Q: The target is a bacterial DUF2442 domain-containing protein: MAAAERRHTRAIAWDHTGDGVVPYRATIDGRVHEIRINDFPAEPLYTLLVDGEEVEDLDDWPVAWTRPATPQALLDKLANAKRT
The starting antibody Fv is: VH: DVQLQESGPSLVKPSQTLSLTCSVTGDSITFNAWSWIRKFPGNRLEYMGFVLPFGITQYNPSLKSRISITRDTSKNQYYLDLNSVTTEDTATYYCANGSGEYWGQGTLVTVSA VL: DIVLTQSPATLSVTPGNSVSLSCRASQSISNKLHWYQQKSHESPRLLIKYASTLLSGIPSRFSGSGSGTDFTLSINSVETEDFGMYFCQQAESNPVTFGGGTKLEIK

This is the structural model for those sequences.
Amino acid sequence: MAAAERRHTRAIAWDHTGDGVVPYRATIDGRVHEIRINDFPAEPLYTLLVDGEEVEDLDDWPVAWTRPATPQALLDKLANAKRT
Amino acid sequence: DVQLQESGPSLVKPSQTLSLTCSVTGDSITFNAWSWIRKFPGNRLEYMGFVLPFGITQYNPSLKSRISITRDTSKNQYYLDLNSVTTEDTATYYCANGSGEYWGQGTLVTVSA
Amino acid sequence: DIVLTQSPATLSVTPGNSVSLSCRASQSISNKLHWYQQKSHESPRLLIKYASTLLSGIPSRFSGSGSGTDFTLSINSVETEDFGMYFCQQAESNPVTFGGGTKLEIK
Repeated sequence: MAAAERRHTRAIAWDHTGDGVVPYRATIDGRVHEIRINDFPAEPLYTLLVDGEEVEDLDDWPVAWTRPATPQALLDKLANAKRT
Repeated sequence: DVQLQESGPSLVKPSQTLSLTCSVTGDSITFNAWSWIRKFPGNRLEYMGFVLPFGITQYNPSLKSRISITRDTSKNQYYLDLNSVTTEDTATYYCANGSGEYWGQGTLVTVSA
Repeated sequence: DIVLTQSPATLSVTPGNSVSLSCRASQSISNKLHWYQQKSHESPRLLIKYASTLLSGIPSRFSGSGSGTDFTLSINSVETEDFGMYFCQQAESNPVTFGGGTKLEIK
């Protein structure tokens, strides 16, 4: 079975990098996984990099992949700042 | 299963703004590209534009002064606003994901006095 | 704008025969060409992406070929469900454009 298919069904929790071109990162099995946003629609929307090497292009975000939710305490802080 | 559904008025008067909603179920809109396409009488298709992750947009240059595509990730919806319409804007309007794999059923919008 | 010219405009075929539909681009679009089917009163259905990649769930009698400016959609042994409009679409440059379509109809 291709490694790409297993990655797509895995519940991967991606962190933000703060970089708009390579906005997501996760360490999986000791290797750095990154998502690059490409020049859509000429290119697929995303490319997966593993330790800096391109391994897969994606047109859509796999449903099984999750992202950290913004912490509720941060959301509350932002809401209170607007009211004060 | 990802599903898209267009909603909005079927009749708009010239010079008004055409406003449509695409409601998406079965997936979050946040991390994908989402598009509007229209089909004119006579079977001509026109790609109107996209909204991308982080709210980045790309528009057909022929529409750039009149078009706005926006999203509300909390409602899982994205929107088309087309200003200053004329009868030449009469078409069936489709929403679709960026890859074109999933389409709404289409909604006919007639621009008429 | 990149113009996509589809030919023929109408193609009449007896079920069981094979056909080829042409899409020609006014300038090179590499492999950034997609094929759609649209039947009456339905939304477009993506068949092939990037010239030759068949979408999951599309019958294997459909195939795509070509690169640069000349592209072909082939249907091996046309079935009655295949009749309708076929559009090509380029994604190489903004604006994204569609061809004028080929109507596939029963002979």

A: All structures and binding effects discussed here are predicted by computation, not measured in a laboratory.

Q: With each chain numbered sequentially, what does heavy Ala33Tyr do in CDR-H1?

A: It is computed to be strongly unfavorable. Heavy Ala33 rests against the target's Phe40, and with tyrosine there the complex has no reliable predicted arrangement. A methyl group may fit where a large ring cannot, though without a dependable structure this is only an inference. The starting design remains the parent sequence, the best so far and the base for each new design.

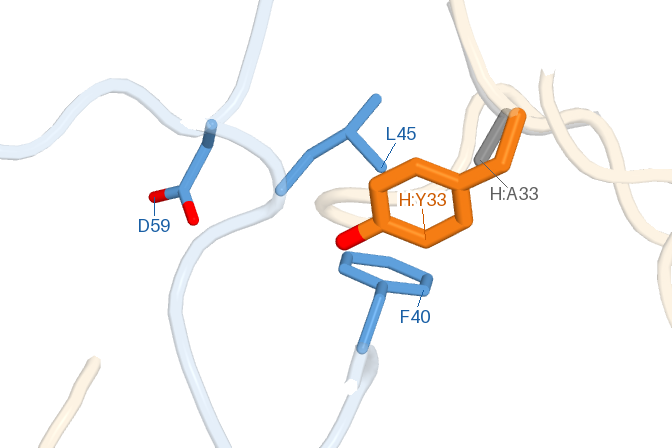
Heavy Ala33Tyr is laid onto the parent's pose near target Phe40, Leu45 and Asp59, with the old side chain gray, the new one orange and the target's residues blue. In every panel, a dashed line is a polar contact in that particular model; only those that persist from model to model count as bonds in the text.

Q: What about heavy Asn32Gln, next door?

A: This substitution is computed to be unfavorable and is not kept. Heavy Asn32 lies against target Asp60 and hydrogen-bonds to the backbone of target Trp61. Glutamine keeps the first contact but loses the bond, perhaps because its extra methylene puts the amide out of position.

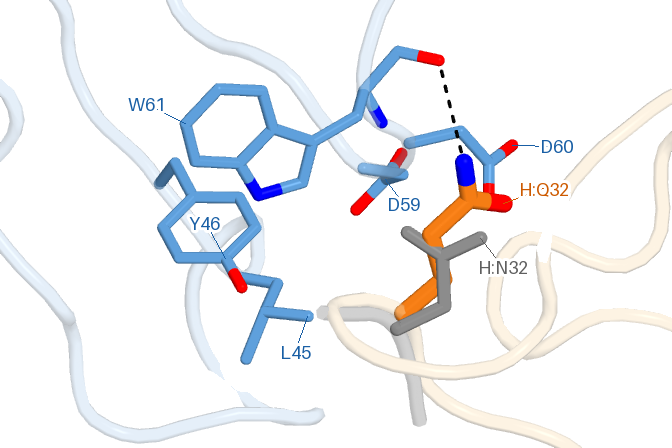
Heavy Asn32Gln is shown with target Asp59, Asp60 and Trp61.

Q: How does light Lys32Trp fare in CDR-L1?

A: The computed effect is highly unfavorable, so the lysine stays. It touches target Ala42 and hydrogen-bonds to that residue's backbone, whereas the tryptophan design cannot be placed on the target with confidence. A rigid indole is probably a poor replacement for a slender, flexible donor at this loop.

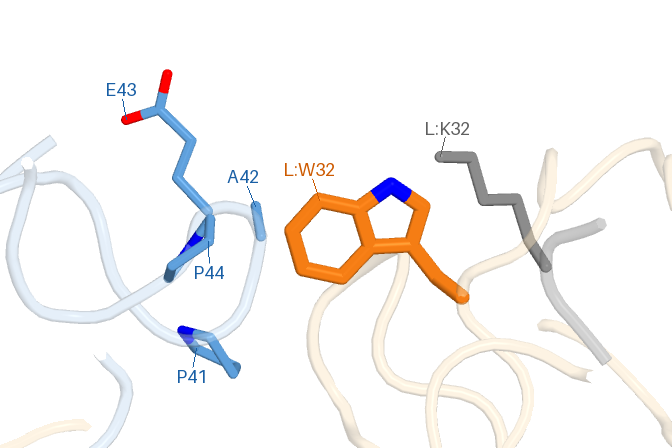
Light Lys32Trp is shown beside target Pro41, Ala42, Glu43 and Pro44.

Q: And light Lys49Leu/Ala91Met, in the framework and CDR-L3?

A: Together they are computed to be unfavorable. Light Lys49 forms a salt bridge with target Asp59, while leucine finds no lasting contact. Light Ala91 sits against target Pro41 and shares a backbone hydrogen bond with target Ala42; methionine touches Pro41 and Phe40 but loses that bond. Heavy Asn32, heavy Ser99 and light Lys32 also lose packing against the target. The added hydrophobic contact apparently fails to repay these losses, but neither substitution can be blamed alone, and both are dropped.

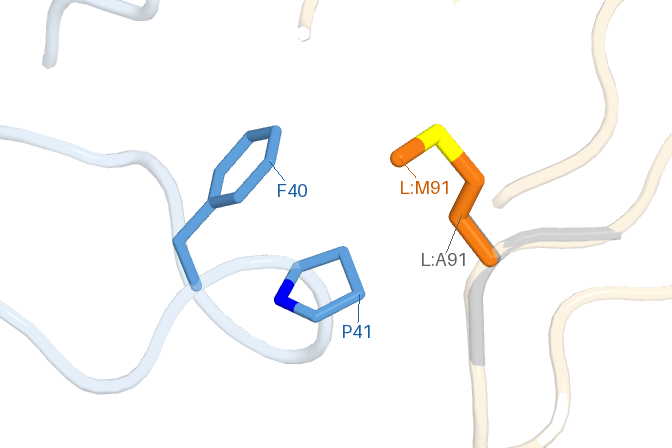
Light Ala91Met is shown with target Phe40 and Pro41, with the old binder laid onto the new pose.

Q: What happens with heavy Asn32Asp?

A: Aspartate is computed to be unfavorable here, leaving the parent sequence unchanged. It has nearly the shape of asparagine but cannot donate a hydrogen bond. The bond to the target's Trp61 backbone disappears, and a negative charge now sits near target Asp60, where it is likely to be repelled.

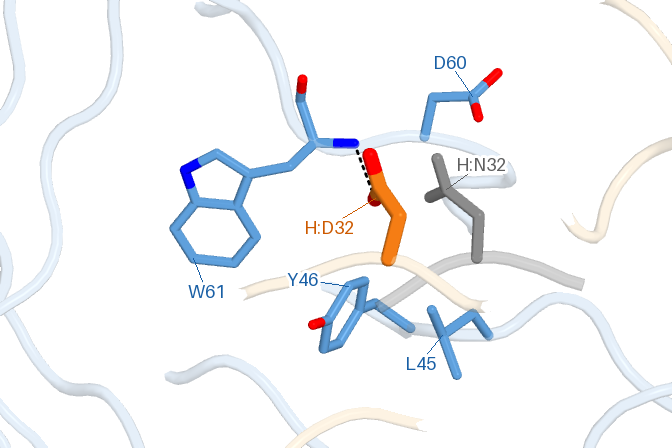
Heavy Asn32Asp is shown near target Asp60 and Trp61.

Q: What comes of heavy Phe31Asp/Phe54Tyr, in CDR-H1 and CDR-H2?

A: This pair is computed to be favorable and gives a new parent sequence. Heavy Phe31 lies against target Tyr24, Trp61 and Arg67, with a backbone hydrogen bond to target Tyr46. Aspartate keeps that bond and the Trp61 contact, and adds a salt bridge with Arg67, a hydrogen bond to Tyr24 and a backbone bond to Trp61. A carboxylate suits such neighbors because both arginine and tyrosine can donate to it.

Heavy Phe54 only grazes target Tyr24, whereas tyrosine settles against target Thr70 and Leu78 and hydrogen-bonds to the backbone of target Gly20. Heavy Pro53 gains contact with target Ile37, while heavy Asn32 gives up its Asp60 contact and Trp61 bond. This design cannot divide the credit between the two substitutions.

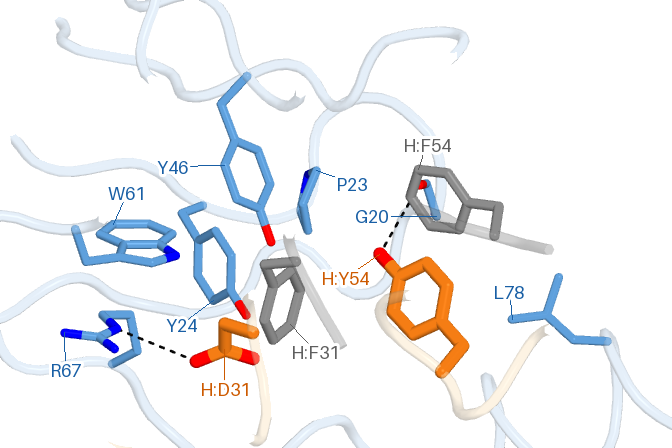
Heavy Phe31Asp/Phe54Tyr is shown with target Gly20, Tyr24, Tyr46, Trp61, Arg67 and Leu78.

Q: What is the effect of light Glu92Tyr in CDR-L3?

A: It is computed to be about neutral, and the glutamate is retained. Either side chain just brushes target Ala42, which suggests that this position lies at the margin of the interface. Elsewhere, heavy Asp31 gains packing against target Arg67 and loses its hydrogen bond to target Tyr24.

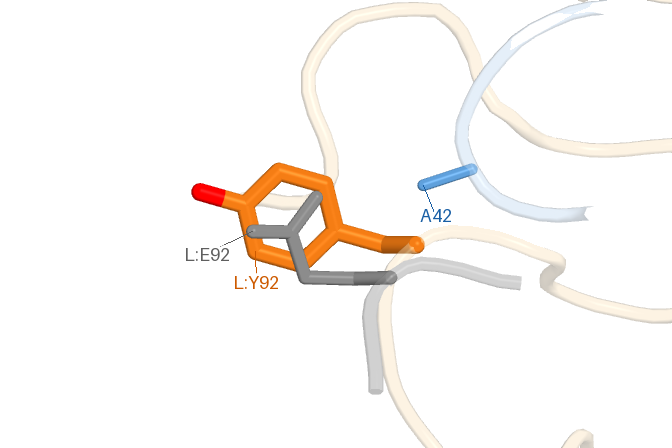
Light Glu92Tyr is shown next to target Ala42.

Q: What about heavy Tyr54Asn?

A: That design is computed to be unfavorable and is set aside. Asparagine still touches target Leu78 but loses the tyrosine's contact with target Thr70 and its bond to the Gly20 backbone. It is probably too short to span the site, and a new hydrogen bond from heavy Asn32 to target Asp60 does not make up the difference.

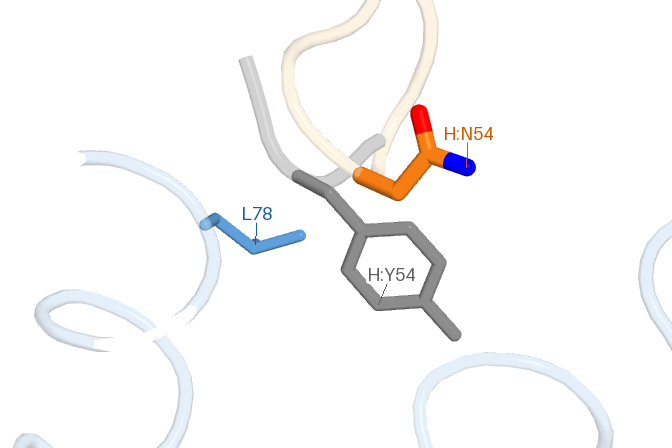
Heavy Tyr54Asn is shown with target Leu78, with the old binder laid onto the new pose.

Q: And heavy Tyr54Lys?

A: Lysine is computed to be very unfavorable, so tyrosine stays. It reaches target Thr70 and Leu78 and even hydrogen-bonds to Thr70, but the Gly20 bond is gone, as is the contact between heavy Pro53 and target Ile37. Meanwhile, heavy Asp31 gains packing on target Arg67 and heavy Asn32 regains its bond to target Trp61. These contacts do not explain so large a drop; one possibility is the cost of placing a charge among the target's leucines.

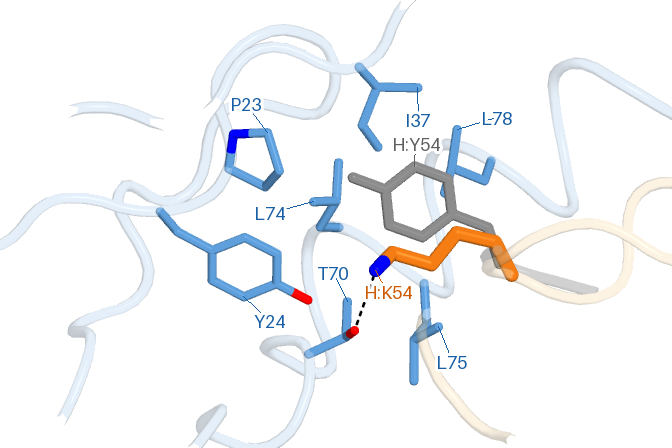
Heavy Tyr54Lys is shown among target Pro23, Ile37, Thr70, Leu74, Leu75 and Leu78.

Q: How does heavy Asn32Asp/Ala33Asp turn out?

A: The combination is computed to be strongly unfavorable and is discarded. In this parent sequence, heavy Asn32 only skims the target around Asp59, Asp60 and Trp61, while heavy Ala33 still rests on target Phe40. With both aspartates, no trustworthy bound structure emerges. Two carboxylates plausibly suit neither the acidic loop nor the phenyl ring, though their separate shares are unknown.

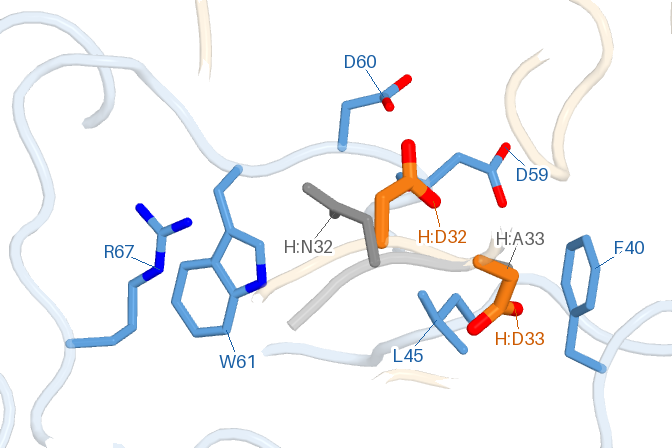
Heavy Asn32Asp/Ala33Asp is laid onto the parent's pose near target Phe40, Asp59, Asp60 and Trp61.

Q: What does heavy Asn32Phe do?

A: It is computed to be unfavorable, and asparagine remains. The ring presses against target Asp60, Trp61 and Arg67, which asparagine hardly touches, while heavy Asp31 trades its packing on Trp61 for packing on Arg67. More contact is evidently not enough. The results at heavy position 32 suggest a preference for a compact, neutral, polar side chain.

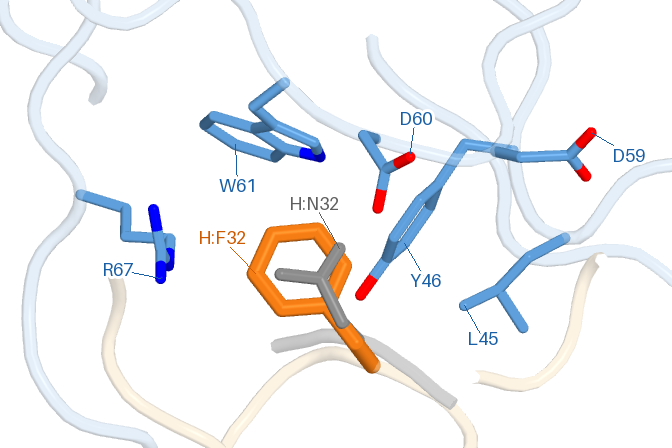
Heavy Asn32Phe is shown with target Asp60, Trp61 and Arg67.

Q: What about heavy Tyr54Phe/Gln58Glu, both in CDR-H2?

A: The computed result is unfavorable, and neither is adopted. Phenylalanine keeps the contacts with target Thr70 and Leu78 and adds target Pro23, but it has no hydroxyl and loses the bond to target Gly20. Heavy position 58 stays at the fringe of target Phe40 and Pro41 with either residue. A salt bridge that heavy Asp27 makes with target Arg67 also disappears. The missing hydroxyl is a reasonable suspect, but the added charge may contribute too.

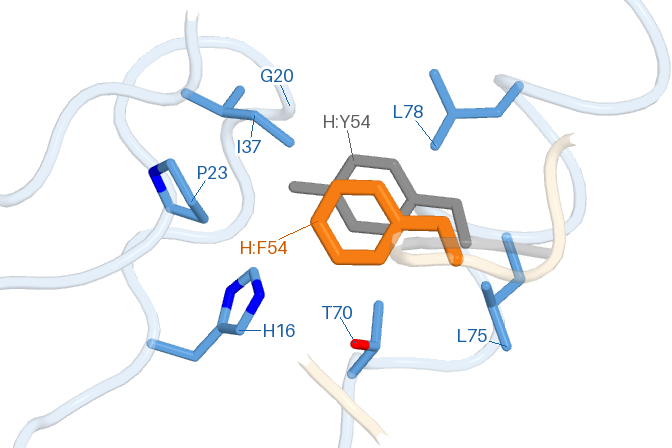
Heavy Tyr54Phe is shown with target Gly20, Pro23, Thr70 and Leu78.

Q: How does light Tyr50Arg fare in CDR-L2?

A: Arginine is computed to be favorable, and this design becomes the parent sequence. The tyrosine leans on target Pro44, whereas arginine forms a salt bridge with target Asp59, already a partner of light Lys49. Heavy Asp31 also gains packing against target Arg67. A second positive charge facing the target's acidic loop seems to be worth more than the ring's contact with proline.

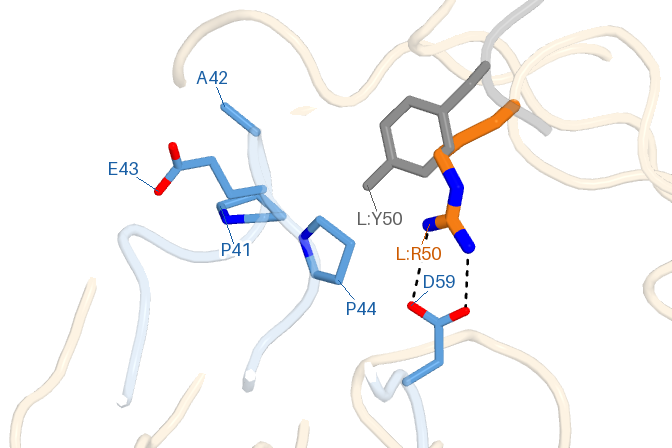
Light Tyr50Arg is shown with target Pro44 and Asp59.

Q: And heavy Thr30Glu in CDR-H1?

A: This substitution is computed to be favorable and joins the parent sequence. Threonine scarcely reaches target Thr70. Glutamate lies along target Ala69 and Thr70 and hydrogen-bonds to both the backbone and the side chain of Thr70. Its extra length probably brings the carboxylate within range of those donors. Next door, heavy Asp31 shifts its packing from target Arg67 to Tyr24.

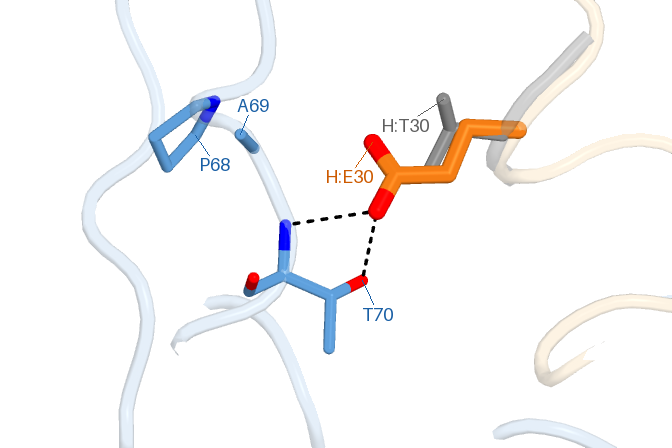
Heavy Thr30Glu is shown beside target Pro68, Ala69 and Thr70.

Q: What happens when heavy Tyr54Asp is combined with light Arg50Tyr?

A: The design is computed to be highly unfavorable, so the parent sequence stands. Aspartate holds no stable contact, giving up the tyrosine's hold on target Gly20, Thr70 and Leu78. Light Tyr50 returns to target Pro44 at the expense of the Asp59 salt bridge. Heavy Glu30 loses both bonds to Thr70, and heavy Asp27 leaves target Arg67 and ends up near the like-charged target Asp60, although heavy Asn32 gains a bond to Asp60. Both substitutions probably contribute, given the earlier results at these positions.

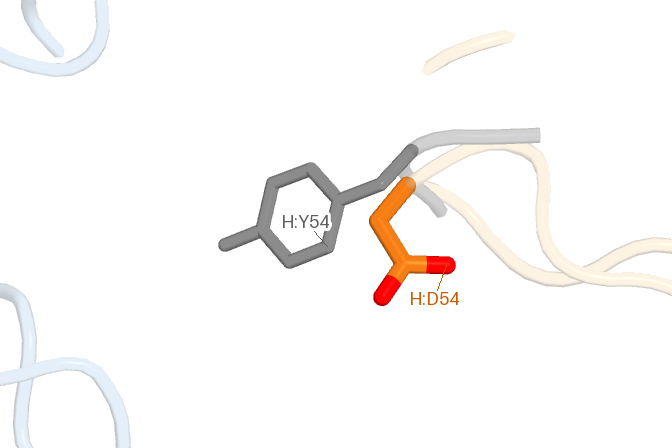
Heavy Tyr54Asp is shown with the old binder laid onto the new pose, with no target residue close enough to be drawn.

Q: What is the effect of heavy Asp27Glu in CDR-H1?

A: It is computed to make little difference, and aspartate is kept. Both acids form the salt bridge with target Arg67, although with glutamate heavy Asp31 no longer packs against target Tyr24. Charge appears to matter more than length here.

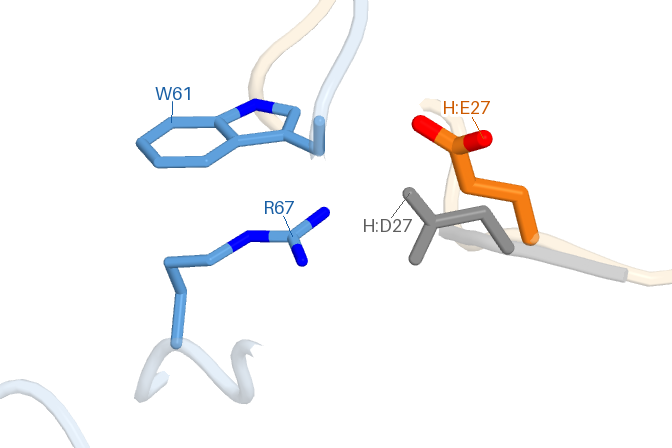
Heavy Asp27Glu is shown with target Trp61 and Arg67.

Q: And light Lys32Arg?

A: The computed outcome is essentially unchanged, so lysine remains. Arginine touches target Ala42 and bonds to its backbone just as lysine does. Unlike tryptophan, both are long, flexible, positively charged donors, which seems to be what this site accepts.

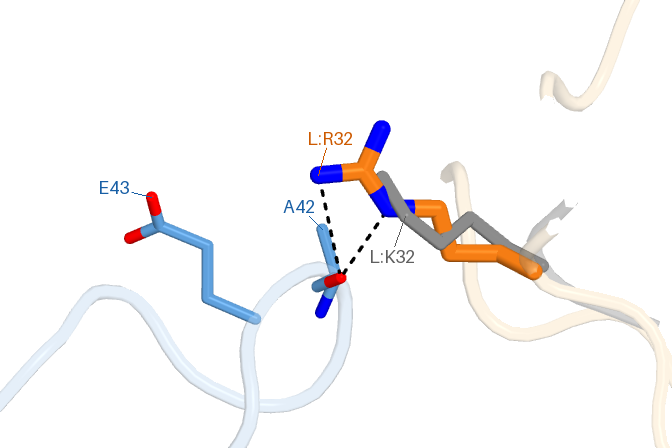
Light Lys32Arg is shown with target Ala42 and Glu43.

Q: Which design is best overall?

A: It carries heavy Thr30Glu/Phe31Asp/Phe54Tyr and light Tyr50Arg. It is computed to be far more favorable than the start, with a confidently predicted interface, although whether it really binds is unknown.
Its sequence is: VH: DVQLQESGPSLVKPSQTLSLTCSVTGDSIEDNAWSWIRKFPGNRLEYMGFVLPYGITQYNPSLKSRISITRDTSKNQYYLDLNSVTTEDTATYYCANGSGEYWGQGTLVTVSA VL: DIVLTQSPATLSVTPGNSVSLSCRASQSISNKLHWYQQKSHESPRLLIKRASTLLSGIPSRFSGSGSGTDFTLSINSVETEDFGMYFCQQAESNPVTFGGGTKLEIK

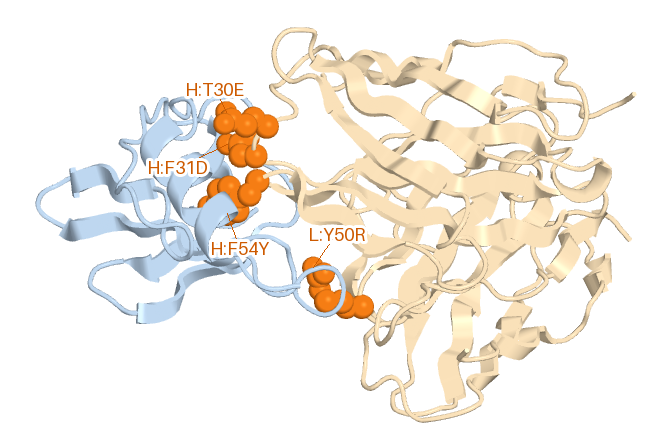
The whole final complex is shown with the target pale blue, the binder pale orange and the side chains that differ from the start as orange spheres.

Q: What does this target want from a binder?

A: The predictions favor acidic side chains at heavy positions 27, 30 and 31, facing target Arg67, Thr70 and Tyr24. At heavy 54 they favor tyrosine, which both covers target Thr70 and Leu78 and bonds to the Gly20 backbone. Target Asp59 is best met by positive charges at light 49 and 50, and the target's Ala42 backbone by lysine or arginine at light 32.

Alanines at heavy 33 and light 91 appear to suit target Phe40 and Pro41. Heavy Phe50, Leu52 and Pro53 supply further hydrophobic contact, and heavy Asn97 and Ser99 hydrogen-bond to target Asp60, though these five positions are not varied here.

The predictions argue against large rings at heavy 33 or light 32, short or charged residues at heavy 54, and replacing heavy Asn32 with anything larger or with an acid that would face target Asp60.